Editing a minibinder against a GatB/YqeY domain protein

The starting design is a helical minibinder of 77 residues that lays its second helix against a GatB/YqeY domain-containing protein from unclassified Chloroflexota. Every structure and effect described here rests on computer prediction, not measurement.

Target sequence: MRSHPRAASARRPSGASARREPIQVATLKERLEADLRTAMKAQDATRRDTLRLILAGVHNVEVEKQSSSLADADVVGVLQKQAKMRREAMETMSSRPEIVAREKSELVVIESYLPTQLSRDAIADRARAAIAAVGAKSPADQGKVMQRLMPEMRGQADGKVVASVVGELLAKGGA

Starting binder: SEEEEALREQARQVAARLRRALRRRRSSGSGSGESGEEVRRELRFLLQQALRVMDAAPRDGIPFTEADLEELVREAE

Computed backbone of the complex, before any changes:
């Protein structure tokens, strides 16, 4: 007696054709979820716990935006914030190498999902272009420069480093 | 869920460490110079850990009030 031939057929409504998507453009969130499952199976506590915090942060942003999925750029924002938290902890506890090493191991995990970070020279090049674009001439204009520059720097540079570079360039602008 | 349970456990651990560190600061009074500075550094680190959990978890699952965190920020400075 065939008790379930239609159950297989019922699983093939028009929704089944959505599974014919191109072979592979996993979203950043999908990569993080897959890597969490891998870390759990491997019993890699550092990677597992780091990925749990990242994905919980992604979920909070999804709730805030009332969205069931985020663009990769929003996920990068979450990663950037969490990387900053590890860098700050490493600075705070710089005299405690055991703690710095633990924070560094988490930071390495987070940074593996971020775009390549810009060097200070590359930041300076972009800062000079932004200064020119807004007509900035003095340190008083730094806020205007930062408002123009920071959206394009997201995920590629630390805001403190960018601000430092901009401040240096505006201080030297008279030369 | 498993993720929520893990976050709650992490929050409990951070809260316990924060409470111990805060008790130590209170019992040492104003503290001597270098010893007091070490306690403040540890409080800043634990505050950073607490903010990490708060950023990642729903507010209902966080074992700290805003008043608790404001006190910790003040004491860490």
């Amino acid at each position: 007696m065939r008790s379930h031939p239609r159950a297989a057929s019922a699983r093939r409504p028009s929704g089944a054709s959505a599974r014919r998507e191109p072979i592979q453009v996993a979203t950043l969130k999908e990569r993080l979820e897959a890597d969490l499952r891998t870390a759990m199976k491997a019993q890699d506590a550092t990677r597992r716990d780091t990925l749990r915090l990242i994905l919980a942060g992604v979920h909070n942003v999804e709730v805030e935006k009332q969205s069931s999925s985020l663009a990769d750029a929003d996920v990068v924002g979450v990663l950037q914030k969490q990387a900053k938290m590890r860098r700050e902890a490493m600075e705070t506890m710089s005299s405690r190498p055991e703690i710095v090493a633990r924070e560094k191991s988490e930071l390495v995990v987070i940074e593996s999902y971020l775009p390549t970070q810009l060097s200070r020279d590359a930041i300076a090049d972009r800062a000079r272009a932004a200064i020119a674009a807004v007509g900035a001439k003095s340190p008083a204009d730094q806020g205007k420069v930062m408002q123009r520059l920071m959206p394009e720097m997201r995920g590629q540079a630390d805001g403190k480093v960018v601000a430092s570079v901009v401040g240096e360039l505006l201080a030297k602008g008279g030369a | 869920s498993e993720e929520e349970e893990a976050l709650r456990e992490q929050a409990r651990q951070v809260a316990a460490r924060l409470r111990r560190a805060l008790r130590r600061r209170r019992s040492s009074g104003s503290g001597s110079g270098e010893s007091g500075e070490e306690v403040r550094r540890e409080l800043r680190f634990l505050l950073q850990q607490a903010l990490r959990v708060m950023d990642a978890a729903p507010r209902d699952g966080i074992p700290f009030t805003e008043a608790d965190l404001e006190e910790l920020v003040r004491e860490a400075e």

At one end of that helix, binder R41 and F45 cover a largely nonpolar patch made of target A89, T92, M93 and I99. In the middle, binder Q48 and Q49 form hydrogen bonds, and binder R52 pairs with target E103 and E106. At the far end, binder D55 meets target K81 and N60. Each mutant is built on the best design so far and compared with it, and all edits are to the binder.

The first mutant is E2G+Q48K+R52H+A57G. Binder Q48 touches target E88 and hydrogen-bonds to T92, and binder R52 holds the two glutamates. Binder A57 grazes target N60, while E2 has no stable partner. With these edits in place, the binder is predicted to underperform the starting design. It shifts to another pose, where K48 takes over the glutamates and H52 and both glycines make no lasting contact. Histidine is probably too short and too weakly charged to replace arginine, though any of the edits could contribute.

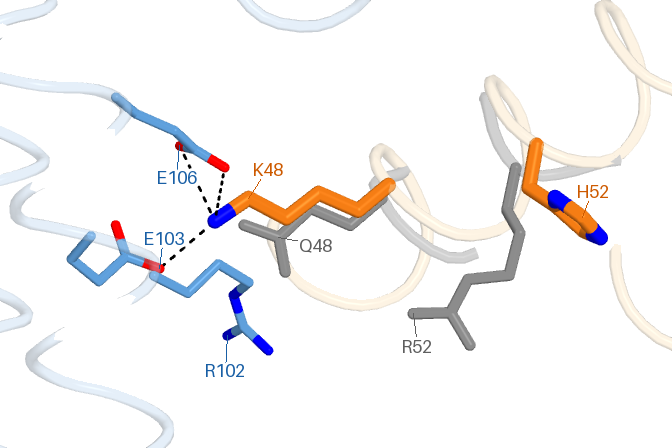
Q48K and R52H near target R102, E103 and E106, with the old binder laid onto the new pose (old side chains gray, new ones orange, target residues blue). Dashes in these pictures mark polar contacts in a single prediction; the description keeps to bonds found in a majority of the models.

D55N+A57D changes the aspartate that forms a salt bridge with target K81 and rests on M85, along with the alanine beside target N60. The predicted outcome for engagement is a large loss. No reliable pose emerges, so new contacts cannot be read. Moving the negative charge two positions along may leave target K81 without a partner.

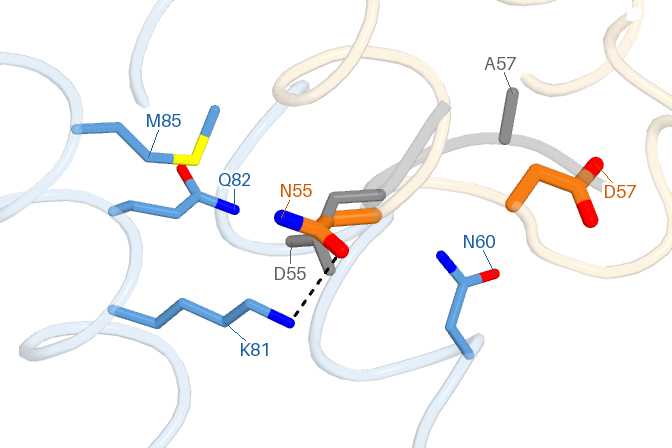
D55N and A57D with target N60, K81, Q82 and M85.

D55N alone replaces the acid facing target K81 with a neutral amide of similar shape. This produces looser predicted binding, though the drop is smaller than with A57D added. The pose is again uncertain. Since the size barely changes, the charge is probably what matters.

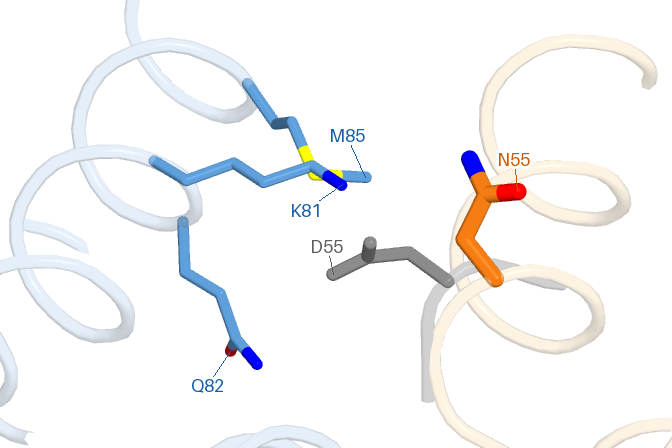
D55N with target K81, Q82 and M85.

Q48N shortens by one carbon the side chain that touches target E88 and T92. Carrying it, the binder forms a stronger predicted interaction, and the edit is kept. N48 now lies against target M85 and hydrogen-bonds to its backbone. The shorter amide seems to suit the spacing between the two helices.

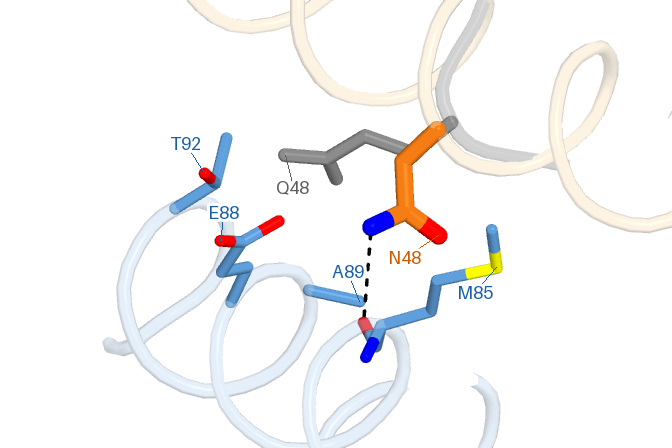
Q48N with target M85, E88, A89 and T92.

In R41K+F45Y+D68E, the old arginine rests on target T92 and M93, the phenylalanine covers target A89, M93 and I99, and the aspartate has no regular contact. As a result of these edits, predicted affinity increases, and all three carry forward. Y45 keeps the nonpolar contacts and adds hydrogen bonds to target R102 and E103. K41 only brushes the arginine's old partners, while binder E42 gains a salt bridge to target R96. The tyrosine hydroxyl is a plausible cause, but its effect is not isolated.

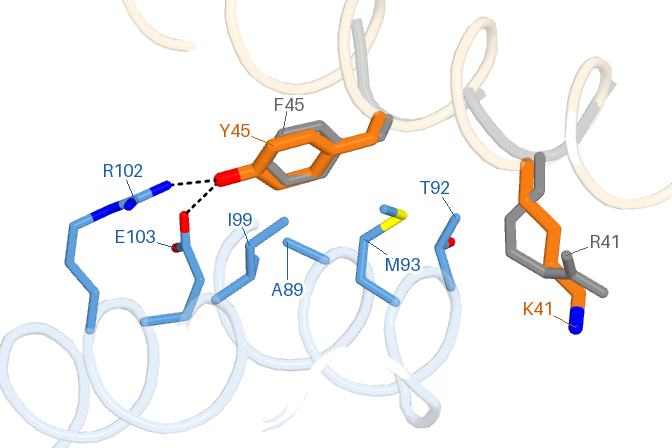
F45Y and R41K with target A89, T92, M93, I99, R102 and E103.

Y45E puts an acid in place of the ring that spans the nonpolar patch and reaches target R102 and E103. This mutant is predicted to perform far worse than the best design so far, and it has no dependable pose. Glutamate likely gives up the ring's packing while bringing a negative charge close to target E103.

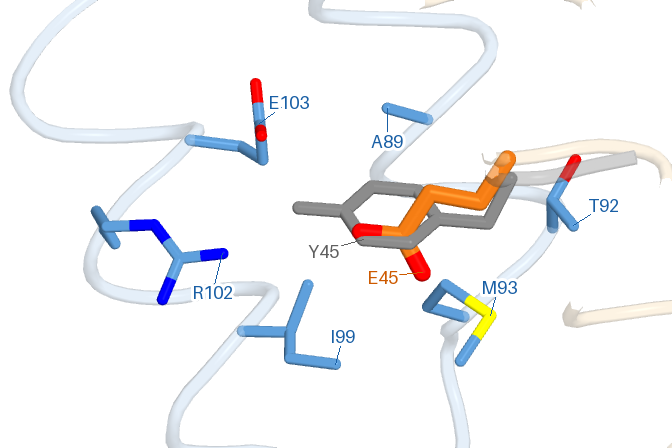
Y45E laid onto the earlier design's pose, with target A89, T92, M93, I99, R102 and E103.

Y45V+R52W replaces the same ring and the arginine paired with target E103 and E106. With both in place, the binder is expected to underperform the best design so far by a wide margin. Its placement is unresolved. Valine is nonpolar but probably too small for the patch, and tryptophan cannot form salt bridges, so either edit could be responsible.

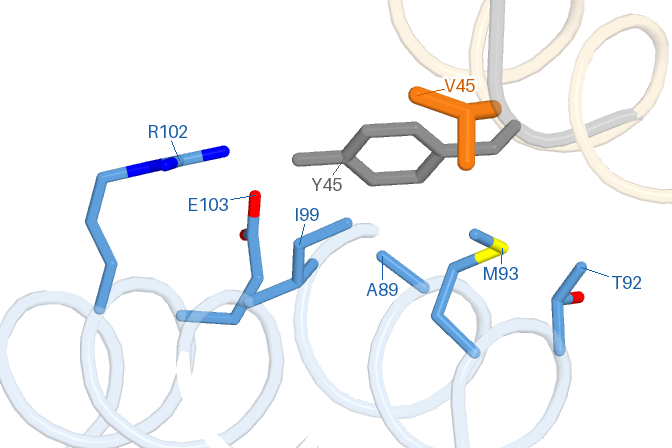
Y45V laid onto the earlier design's pose, with target A89, T92, M93, I99, R102 and E103.

E42L+Q49R alters the glutamate paired with target R96 and a glutamine that now only skims target E103. The computed outcome is a large loss, with no trustworthy pose. Leucine cannot keep the salt bridge, and the new arginine may crowd binder R52 or repel target R102. The two effects cannot be separated here.

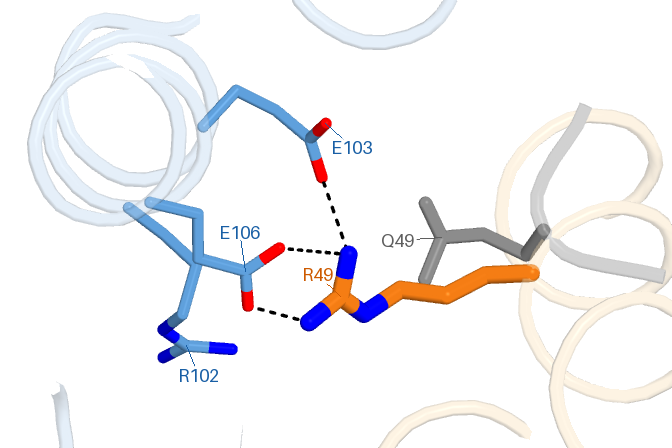
Q49R with target R102, E103 and E106.

N48H puts a ring where asparagine hydrogen-bonds to the backbone of target M85. Compared with the best design so far, it produces much looser predicted binding, and the binder cannot be placed with confidence. As asparagine also outdoes glutamine, this site appears to favor a compact amide.

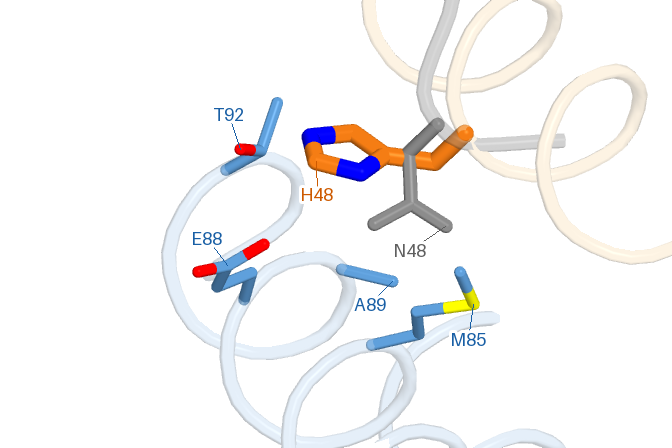
N48H with target M85, E88, A89 and T92.

L18M+L51Q changes a first-helix leucine with no steady target partner and a second-helix leucine that lightly touches target M85. Carrying both, the binder forms a stronger modelled interaction, and the pair is retained. Q51 and N48 both settle against target M85, although Y45 loses its hydrogen bond to target R102. Closer packing on that methionine may explain the gain, but binder M18 could also act through the fold.

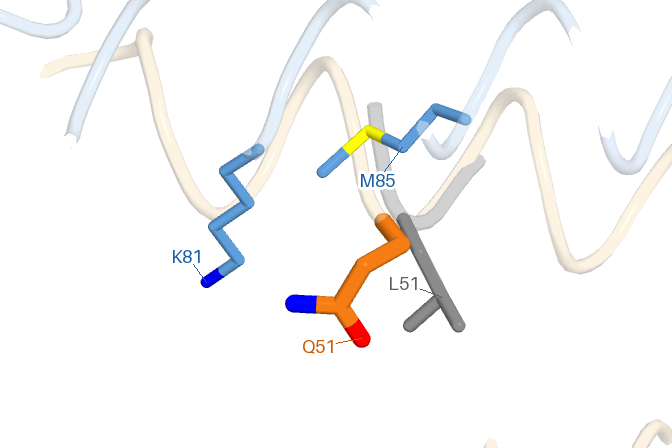
L51Q with target K81 and M85.

K41Y brings an aromatic ring to where lysine grazes target T92 and M93. As a result, predicted affinity decreases sharply. The tyrosine touches the same two residues just as lightly, so the contacts do not explain the drop.

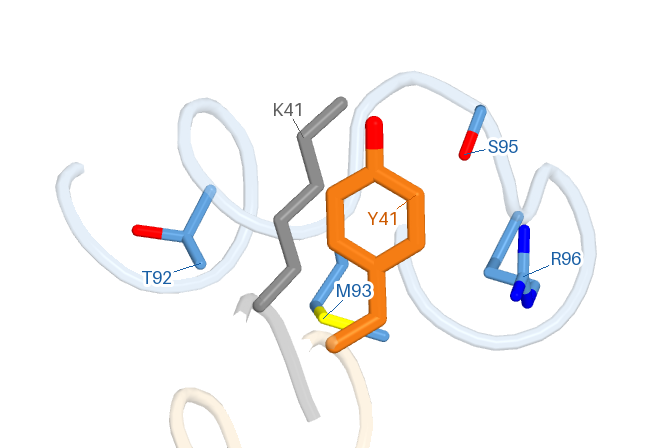
K41Y with target T92, M93, S95 and R96.

G31S+R44K changes a loop glycine with no lasting target contact and an arginine that just reaches target T92. The mutant is predicted to perform about on par with the best design so far and is not adopted. S31 still has no partner, and K44 keeps both the charge and the light touch, which likely explains the similar result.

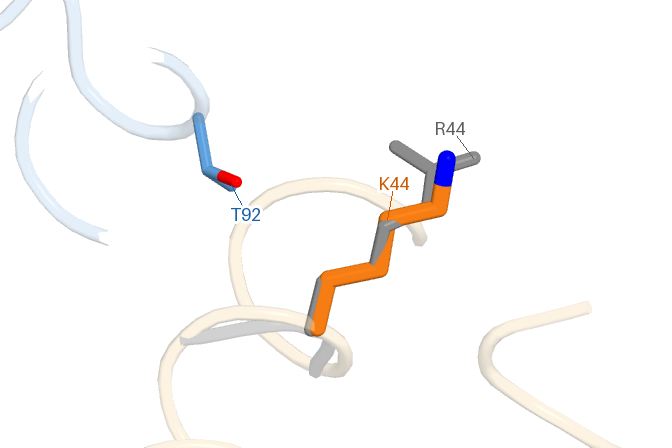
R44K beside target T92.

In E3D+L7M+E38L, binder E3 starts out brushing target L36, M40 and R52, binder L7 rests on target A56, and binder E38 skims target S95. With these edits in place, the binder roughly matches the best design so far in the prediction, and they are set aside. D3 forms a salt bridge with target R52, M7 lies on target L53 and A56, and L38 loses contact. The changes may offset one another, or each may matter little.

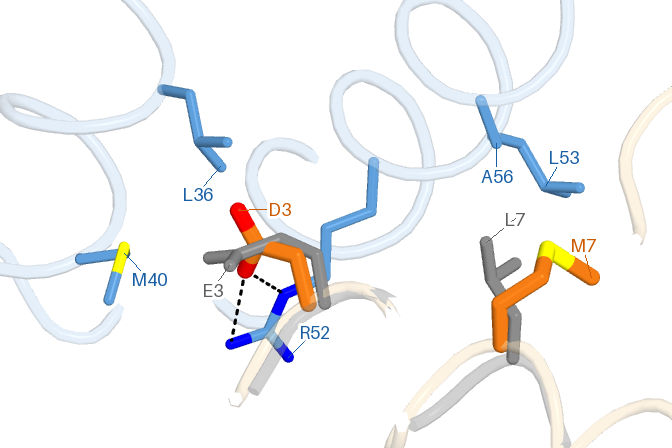
L7M and E3D with target L36, M40, R52, L53 and A56.

R17K+G31S+R44K+A57L combines an earlier pair with edits to binder R17, which has no stable target contact, and A57, whose backbone now hydrogen-bonds to target N60. The predicted outcome is an improvement, and all four are kept. L57 retains the backbone bond, K17 and S31 make no contact, K44 still grazes target T92, and Y45 regains its bond to target R102. Binder L7 and A56 both leave target A56, and binder A56 loses its bond to target N60. Because G31S+R44K alone changes little, the gain probably involves R17K or A57L, though the contacts give no clear mechanism.

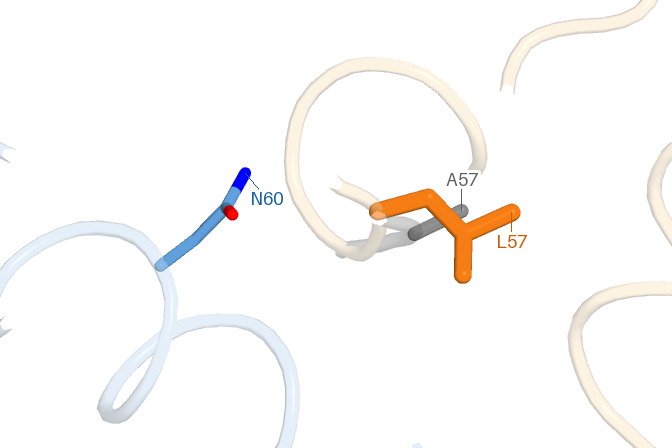
A57L beside target N60.

T65I+A67E edits a loop residue and a third-helix residue, neither in steady contact with the target. Compared with the best design so far, it produces looser predicted binding. Neither new side chain engages the target. Elsewhere, binder K44 settles on target T92, binder A56 regains its bond to target N60, and binder L7 leaves target L53. These mixed shifts do not explain the loss, which may arise indirectly through the fold.

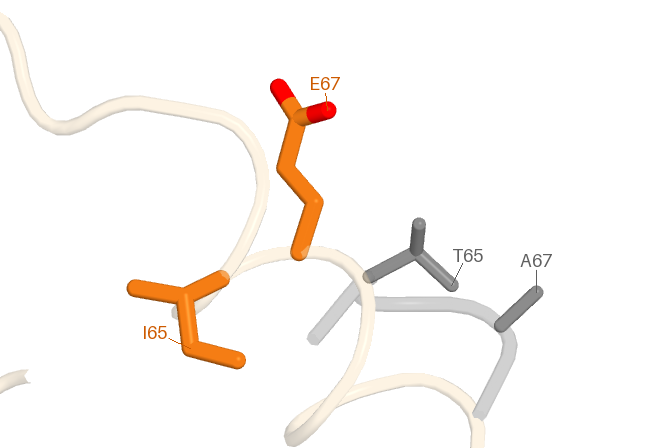
T65I and A67E, with the old binder laid onto the new pose and no target residue near enough to draw.

The best design overall carries R17K+L18M+G31S+R41K+R44K+F45Y+Q48N+L51Q+A57L+D68E. It is predicted to bind far better than the start, and its interface is modelled with confidence.

Final binder: SEEEEALREQARQVAAKMRRALRRRRSSGSSSGESGEEVRKELKYLLNQAQRVMDALPRDGIPFTEAELEELVREAE

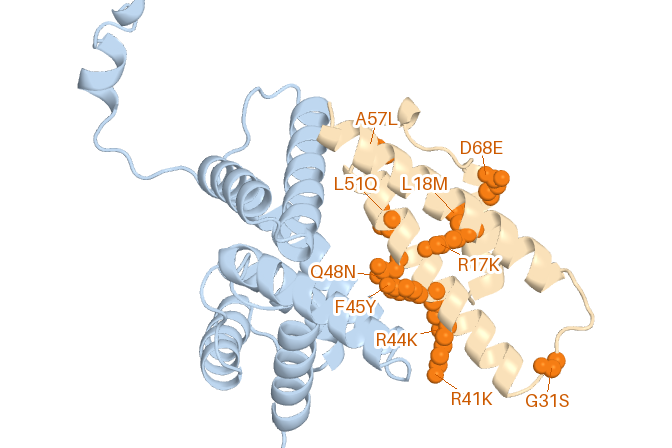
The whole final complex, with the target pale blue, the binder pale orange and side chains that differ from the start as orange spheres.

The predictions favor a binder whose second helix carries the interface. Position 45 suits an aromatic ring over target A89, M93 and I99, with tyrosine also reaching target R102 and E103. Position 48 favors asparagine against the backbone of target M85, and glutamine fits beside it at 51. Arginine at 52 complements target E103 and E106, and aspartate at 55 complements target K81. The binder backbone at 55 and 57 holds target N60, while binder E3, A6 and L7 rest on target R52.

The predictions disfavor an acid at 45, histidine at 48, tyrosine at 41 and loss of the charge at 55. Replacing binder R52, shrinking position 45 to valine, and the pairs E42L+Q49R and T65I+A67E also look unfavorable, although those warnings come only from combined edits.